# Designing a nanobody against a Streptomyces DUF732 protein

The target was a DUF732 domain-containing protein from Streptomyces, or possibly one domain of it: MSTIPSPDAGQTKTLTDALSTIKPELAEDEQRAVNRARNVCKDVQDGKDEATVTTNAVERFSGGSAGELTEAQGAEIVKAVKSAFCA

The starting nanobody, numbered sequentially along its chain, was: QVQLVESGGGLVQPGGSLRLSCAASGIILRVLGSGWYRQAPGKQRELVARSKVGERPYYADSVKGRFTISRDNDKSTVYLQMNSLKPEDTAVYYCNIRHLIDPYGWDEISWGQGTQVTVSS

The two are predicted to dock like this:
């Protein structure tokens, strides 16, 4: 199994800035946002297809103050995770 | 590793009812949420209903008041009660379950293979 990266402080800021641009509520709790992002990264590194990775990201980030996210927002989340720290 | 099997689909007349089941096998330590999606031929998969721990269930506008998501007390089976079925509800229905796999916050989202629902006049 591949080791899932843990973002450093700079990567965390990159991630949370990108998530906030998609929807501010996605980055309200930094620790939770990082946790969710690492689980998205796990899906990517497990080789799941892009549609599944995207829908799973919606499942992980929707709810609470963020409400129901769209699949388009899920795709933006996956992009943010990949750009910030998930190679 | 959790495996999900949907059942309860079939052919039904408009106005009829079906109850879909999604049975989980394997060890489920803590369920965080569950959901039902559907996909008609040539269309994108759409969220039908979602249940997250601590939140009210979400329903797509097209099914509100007709569909109910639920889970049994042992938490191994998720249901979708579908009433007042319409031809536009015809699709393959997929369940998922989001669950913890360790105490450090790692989760997994398991998906079923789907069950066909056909509403035909």
């Amino acid at each position: 199994m591949s080791t899932i990266p843990s973002p450093d402080a700079g990567q965390t800021k990159t991630l949370t800035d990108a998530l906030s641009t998609i929807k501010p509520e996605l980055a309200e709790d930094e620790q939770r946002a990082v946790n969710r992002a690492r689980n998205v990264c796990k899906d990517v590194q497990d080789g799941k297809d892009e549609a599944t990775v995207t829908t799973n990201a919606v499942e992980r980030f929707s709810g609470g103050s963020a409400g129901e996210l769209t699949e388009a927002q899920g795709a933006e989340i996956v992009k943010a995770v990949k750009s910030a720290f998930c190679a | 590793q959790v495996q999900l099997v949907e059942s309860g689909g079939g052919l039904v007349q408009p106005g009829g009812s079906l109850r879909l089941s999604c049975a989980a096998s394997g060890i489920i330590l803590r369920v965080l949420g569950s959901g039902w999606y559907r996909q008609a031929p040539g269309k994108q998969r759409e969220l039908v209903a979602r249940s997250k721990v601590g939140e009210r269930p979400y329903y797509a506008d097209s099914v509100k008041g007709r569909f109910t998501i639920s889970r049994d007390n042992d938490k191994s089976t998720v249901y979708l009660q579908m009433n007042s079925l319409k031809p536009e509800d015809t699709a393959v229905y997929y369940c998922n379950i989001r669950h913890l796999i360790d105490p450090y916050g790692w989760d997994e989202i398991s998906w079923g293979q789907g069950t066909q629902v056909t509403v035909s006049s």

Every structure and every effect on binding described here came from a prediction model's assessment of the interface, not from measurement.

## E108N

Let's begin in the nanobody's CDR3, where E108N left the modelled interaction essentially unchanged. The glutamate had only grazed target R60, while the asparagine formed a hydrogen bond with target K48. That bond brought no evident benefit, so the starting sequence remained the template, meaning the best design so far and the one to receive the next mutations.

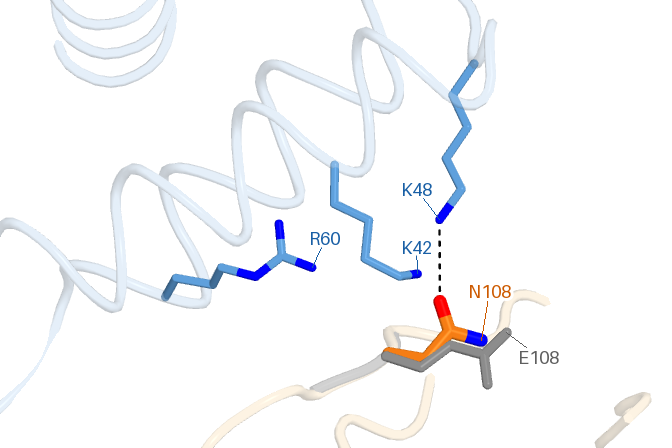
E108N is shown near target K42, K48 and R60, with the old side chain gray, the new one orange and target residues blue. In every panel, a dashed line is a polar contact in that particular model; the discussion ignores those that don't recur across predictions.

## Y104W and D107N

Pairing Y104W with D107N, both in CDR3, made the modelled interaction weaker. The tyrosine had brushed target N35, and tryptophan found no lasting partner. D107 had rested against target N39, made a backbone hydrogen bond to it and formed a salt bridge with target R60. Asparagine kept only a hydrogen bond to R60. Losing the charge plausibly hurt, though the tryptophan may have contributed.

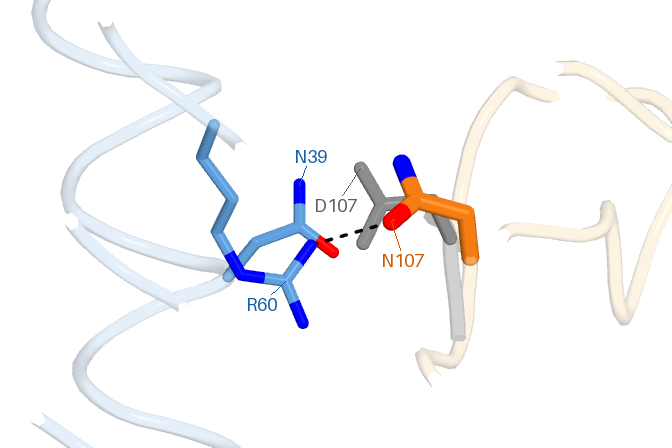
D107N is shown with target N39 and R60.

## D107L

With D107L alone, the modelled interaction became much weaker. Leucine made backbone hydrogen bonds to target N39 and R60 but could not form the salt bridge, and the nanobody's R98 lost its packing against R60. Notice that those two arginines had been close together. The aspartate probably helped offset their repulsion, which a hydrocarbon side chain cannot do.

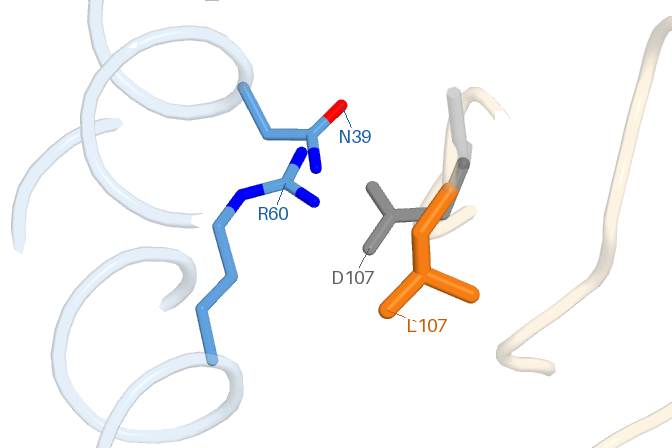
D107L appears alongside target N39 and R60.

## Y58L and R98K

Next came Y58L in CDR2 with R98K in CDR3, and the modelled interaction weakened sharply. Leucine hardly reached target E68, against which the tyrosine had packed. Lysine kept the positive charge but lost the contact with target R60, perhaps because it lacks arginine's flat, stackable end. Nanobody K52 and E55 also lost hydrogen bonds to the target backbone. We cannot divide the damage between the two mutations.

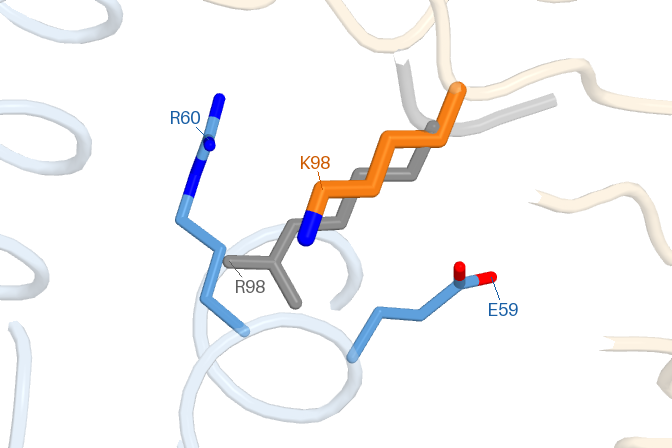
R98K is drawn with target E59 and R60.

## K52E and I109H

Combining K52E in CDR2 with I109H in CDR3 gave a far weaker modelled interaction. The lysine had donated hydrogen bonds to the backbone of target E59 and S62, which a charged glutamate cannot do. The isoleucine had nestled against target N56, E59 and R60. The new complex could not be placed reliably, so its contacts tell us nothing about either mutation.

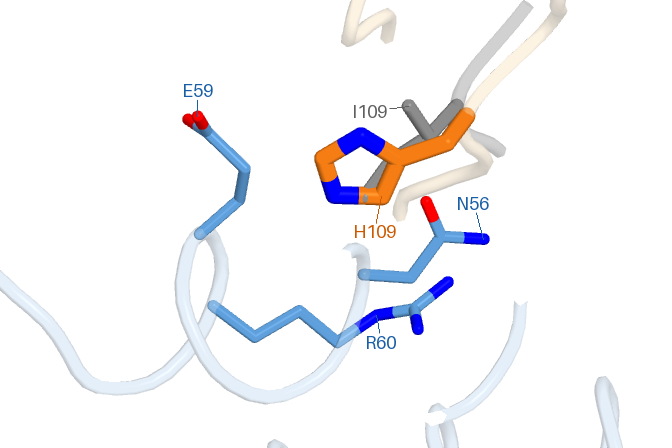
I109H is shown with target N56, E59 and R60.

## D107N and I109Y

The design carrying D107N and I109Y was much weaker in its modelled interaction, and its binding geometry was uncertain. It removed the aspartate's charge and put a large ring where the isoleucine had been. Both original residues had touched target R60, so that part of the interface may have been disturbed from two sides.

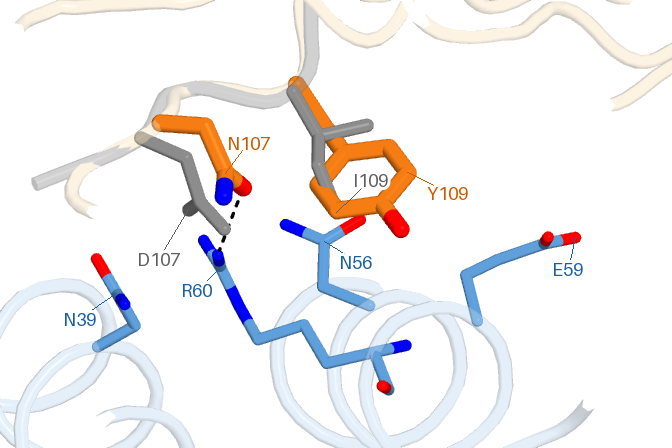
I109Y and D107N are drawn with target N39, N56, E59 and R60.

## I101G

What about I101G, also in CDR3? The modelled interaction got much weaker. The isoleucine had only skimmed target K42, and glycine made no consistent contact. Yet elsewhere, nanobody E55 lost its hydrogen bond to target G64, and nanobody D107 lost its bond to target N39. This suggests that the isoleucine helped shape the loop, a job poorly suited to flexible glycine.

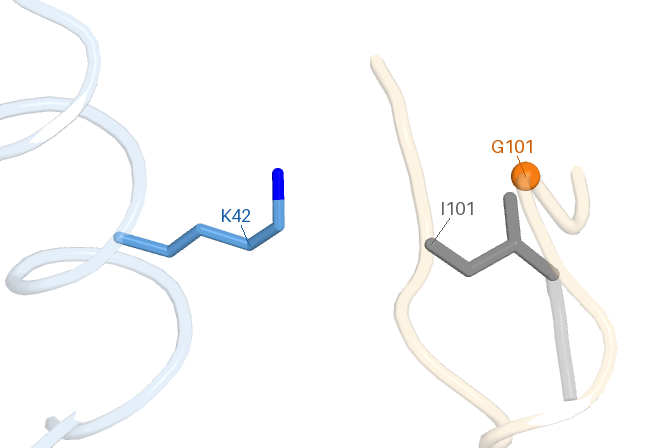
I101G is shown with target K42.

## I101Y

At the same position, I101Y weakened the modelled interaction, though less severely than glycine had. Tyrosine exchanged the faint contact with target K42 for an equally faint one with target M1. Direct contacts explain little here. If this residue supported the loop, an aromatic ring was apparently only a partial substitute for branched isoleucine.

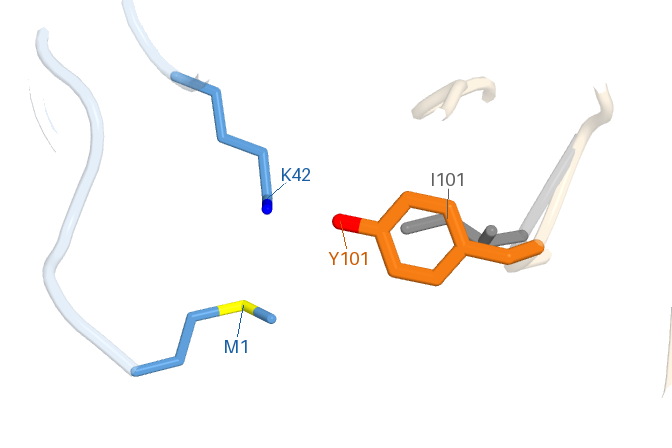
I101Y appears with target M1 and K42.

## I109R

I109R, on its own, produced a far weaker modelled interaction and no dependable docking arrangement. Here we can hold position 109 responsible. Arginine replaced compact packing against target N56, E59 and R60 with a long, charged chain. Since histidine and tyrosine had also appeared in designs that could not be placed, the likely requirement was a snug, nonpolar fit.

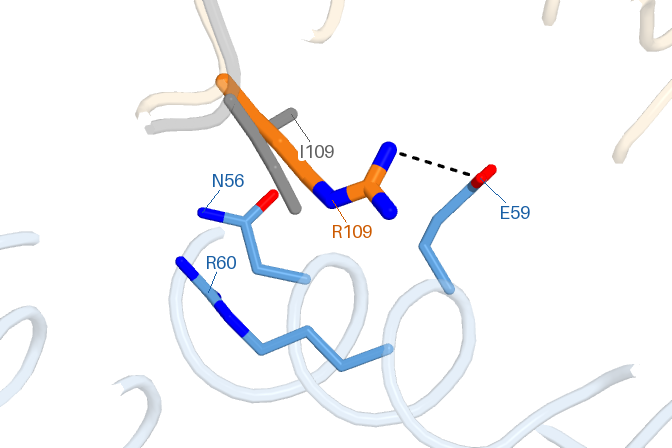
I109R is drawn with target N56, E59 and R60.

## Y58N

Back in CDR2, Y58N made no appreciable difference to the modelled interaction. The tyrosine's packing against target E68 gave way to a hydrogen bond from asparagine to the same residue. One contact seemingly compensated for the other, so a ring was not essential. The template stayed as it was.

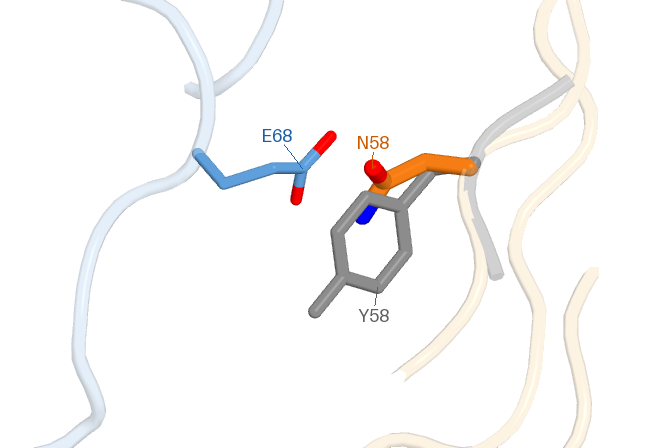
Y58N is shown with target E68.

## K52T and N96K

When K52T in CDR2 was joined by N96K in CDR3, the modelled interaction got weaker. The short threonine lost the lysine's hydrogen bonds to the backbone of target E59 and S62. At position 96, a hydrogen bond to target E59 was replaced by packing there and a bond to target N56, while nanobody I109 lost touch with E59. The new contacts apparently did not cover the losses.

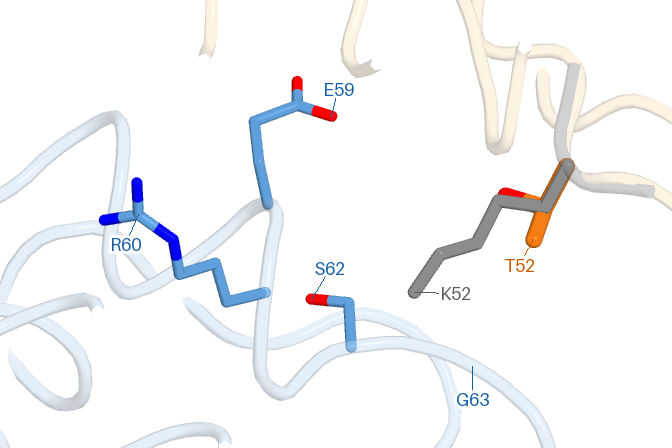
K52T appears with target E59, R60, S62 and G63.

## Y58H

Y58H made the modelled interaction stronger. Histidine packed against target E68 just as tyrosine had, so the contacts alone do not explain the gain. A smaller, polar ring may have suited the carboxylate better, combining some of tyrosine's flat surface with asparagine's polarity. This design became the template.

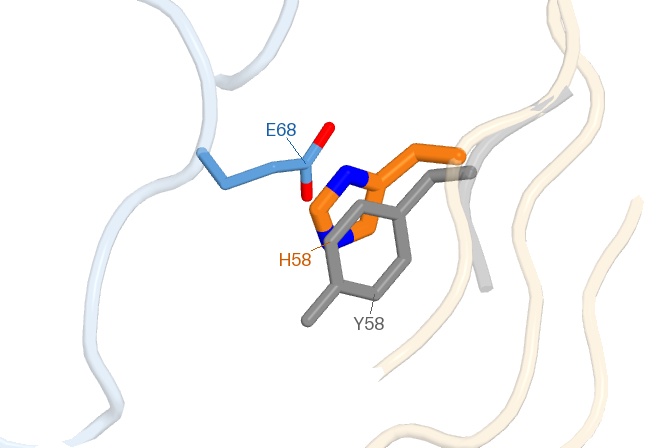
Y58H is drawn with target E68.

## R30V and W106I

With R30V in CDR1 and W106I in CDR3, the modelled interaction strengthened. Neither residue at position 30 held a contact with the target. Tryptophan had lain across target I4, R38, N39 and K42, whereas isoleucine touched only I4 and K42. It may have fitted more easily beside the target's isoleucine and the hydrocarbon stem of its lysine, but neither mutation was tested alone. Both were carried forward.

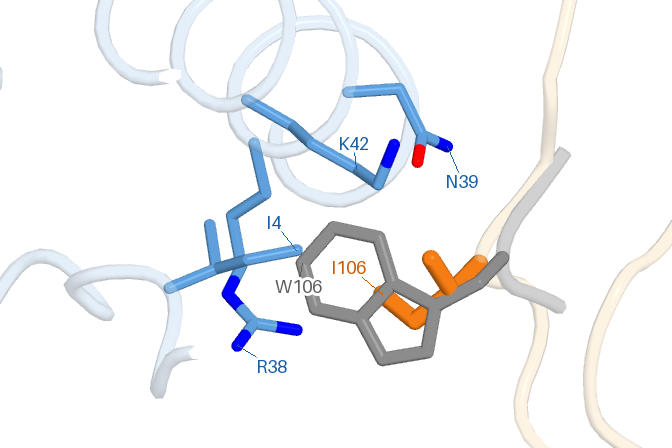
W106I is shown with target I4, R38, N39 and K42.

## D107N and I109P

On this template, D107N with I109P left the modelled interaction far weaker, and the nanobody had no reliable placement. Asparagine removed the charge that had paired with target R60. Proline, though nonpolar, constrains the backbone and probably could not reproduce isoleucine's packing against target N56, E59 and R60. Either change could have contributed.

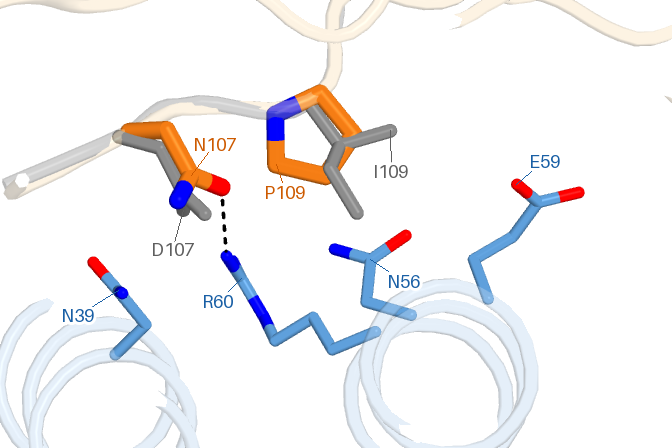
I109P and D107N appear with target N39, N56, E59 and R60.

## G105N and E108V

The CDR3 mutations G105N and E108V greatly weakened the modelled interaction. Glycine had made backbone hydrogen bonds to target N35 and N39, and asparagine kept only the second. In this template, E108 formed salt bridges with target K42 and K48, despite lying near the acidic target residues D43 and D46. Valine lost both and merely grazed target R60. Recall that asparagine was tolerated at 108 before those bridges appeared, so this position's importance may have depended on its surroundings.

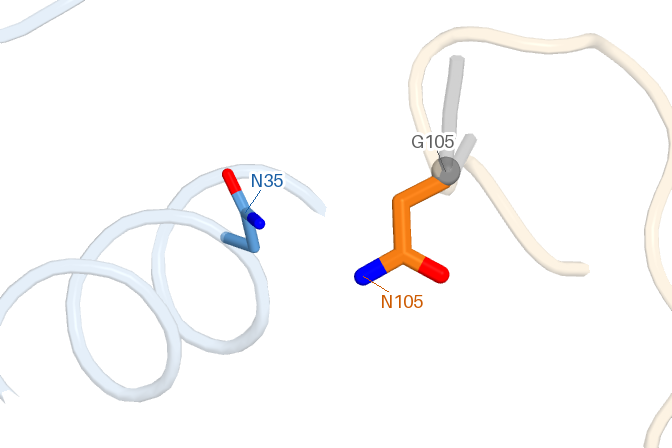
G105N is drawn with target N35.

## H58R and I106V

Introducing H58R in CDR2 and I106V in CDR3 kept the modelled interaction about level. Arginine still packed against target E68, without forming a salt bridge, and valine still met target I4 and K42. Both positions seemed to allow some variation, although opposing effects could have cancelled. The template was retained.

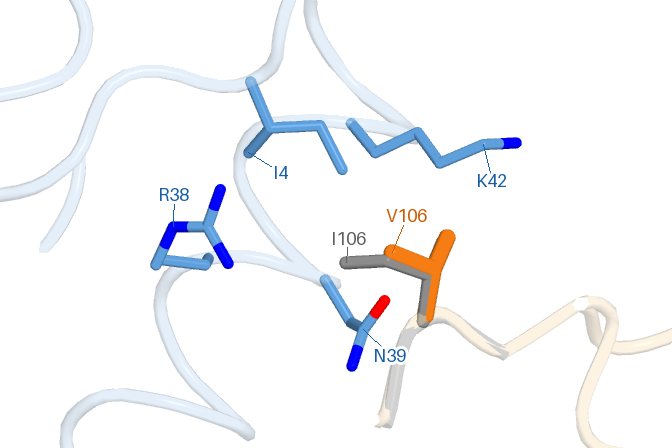
I106V is shown with target I4, R38, N39 and K42.

## I106S and I109Y

For I106S with I109Y, the modelled interaction was much weaker, with no trustworthy arrangement of the complex. Serine offered little nonpolar surface for target I4 and K42, while tyrosine added bulk beside target N56, E59 and R60. Since every replacement at 109 had accompanied this outcome, we learn little about the serine itself.

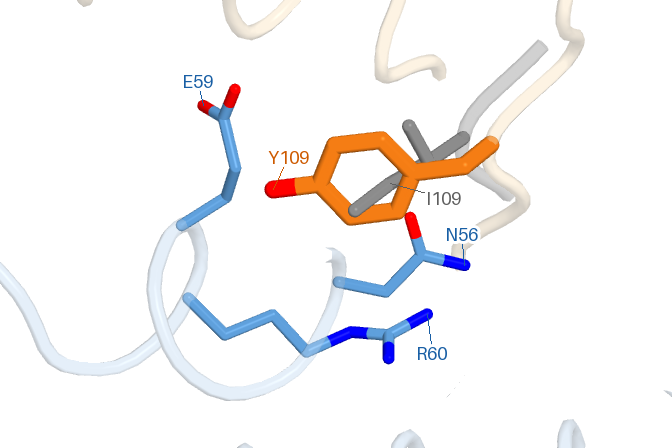
I109Y appears with target N56, E59 and R60.

## K52R and D107E

K52R and D107E, each preserving its charge, together gave a weaker modelled interaction. Arginine kept the hydrogen bond to the backbone of target S62 and added one to target E59. Glutamate retained the contacts with target N39 and R60. However, nanobody E55 lost its hold on target G63 and G64, and nanobody R98 gained a bond to the E59 backbone. One or both larger side chains may have nudged the loops out of position.

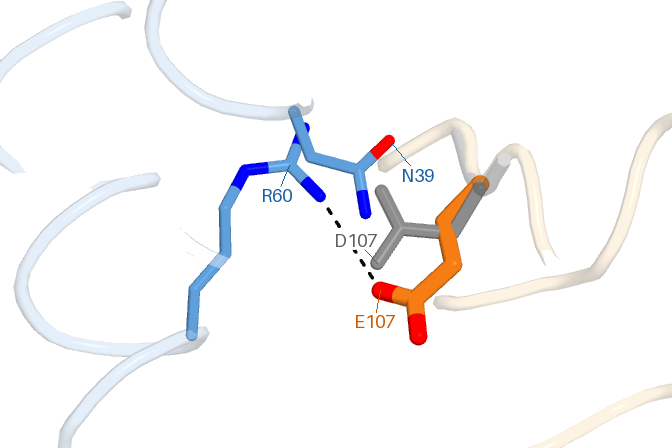
D107E is drawn with target N39 and R60.

## L29P and H99Y

L29P in CDR1 and H99Y in CDR3 yielded a stronger modelled interaction. Neither position had a stable target contact before or after, but nanobody D107 gained a backbone hydrogen bond to target K42. The effect was presumably indirect, perhaps through loop shape, and cannot be assigned to either mutation. Both were kept.

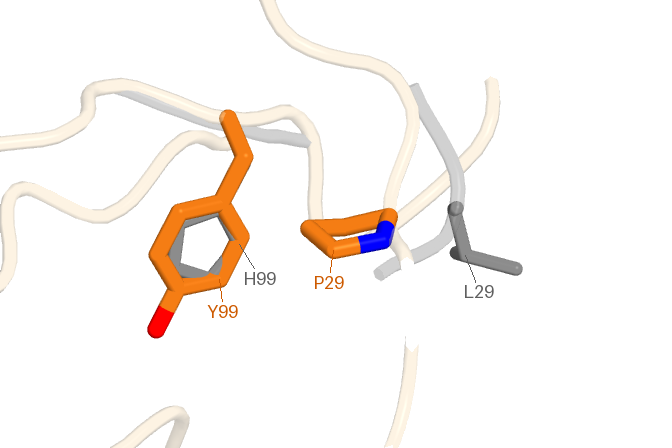
L29P and H99Y are shown, with no target residue close enough to draw.

## What the predictions favored

That last design was the best overall. It carried L29P, R30V, Y58H, H99Y and W106I, and its modelled interaction was far stronger than the starting nanobody's, with a confidently predicted interface.

Its sequence was: QVQLVESGGGLVQPGGSLRLSCAASGIIPVVLGSGWYRQAPGKQRELVARSKVGERPHYADSVKGRFTISRDNDKSTVYLQMNSLKPEDTAVYYCNIRYLIDPYGIDEISWGQGTQVTVSS

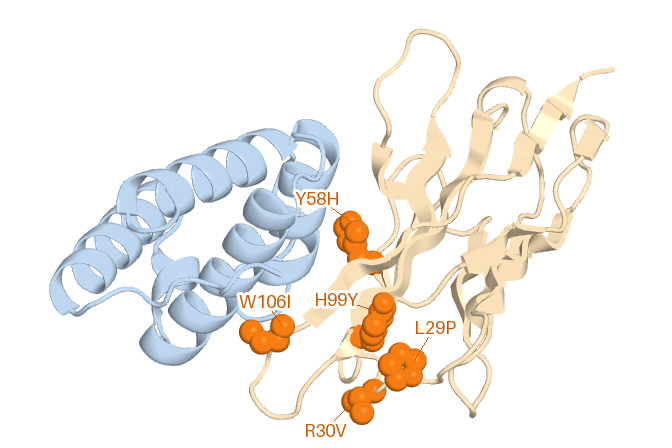
The final complex has the target in pale blue, the nanobody in pale orange and the mutated side chains as orange spheres.

So what did this target want? Around target R60, the predictions favored a short acidic side chain at nanobody position 107 and isoleucine at 109, with R98 packing alongside. Nearby, the best design used G105 for a backbone bond to target N39, a branched nonpolar residue at 106 against target I4 and K42, and glutamate at 108 between target K42 and K48.

In CDR2, the predictions favored histidine at 58 against target E68, and keeping K52 and E55 bonded to the target backbone at S62 and G64. Nanobody Y37, R50 and W111, never varied, supplied packing and polar bonds around target T55, N56, E59 and E68.

The predictions argued against removing the charge at nanobody position 107, putting a ring or a positive charge at 109, and replacing I101, slight as its target contact was.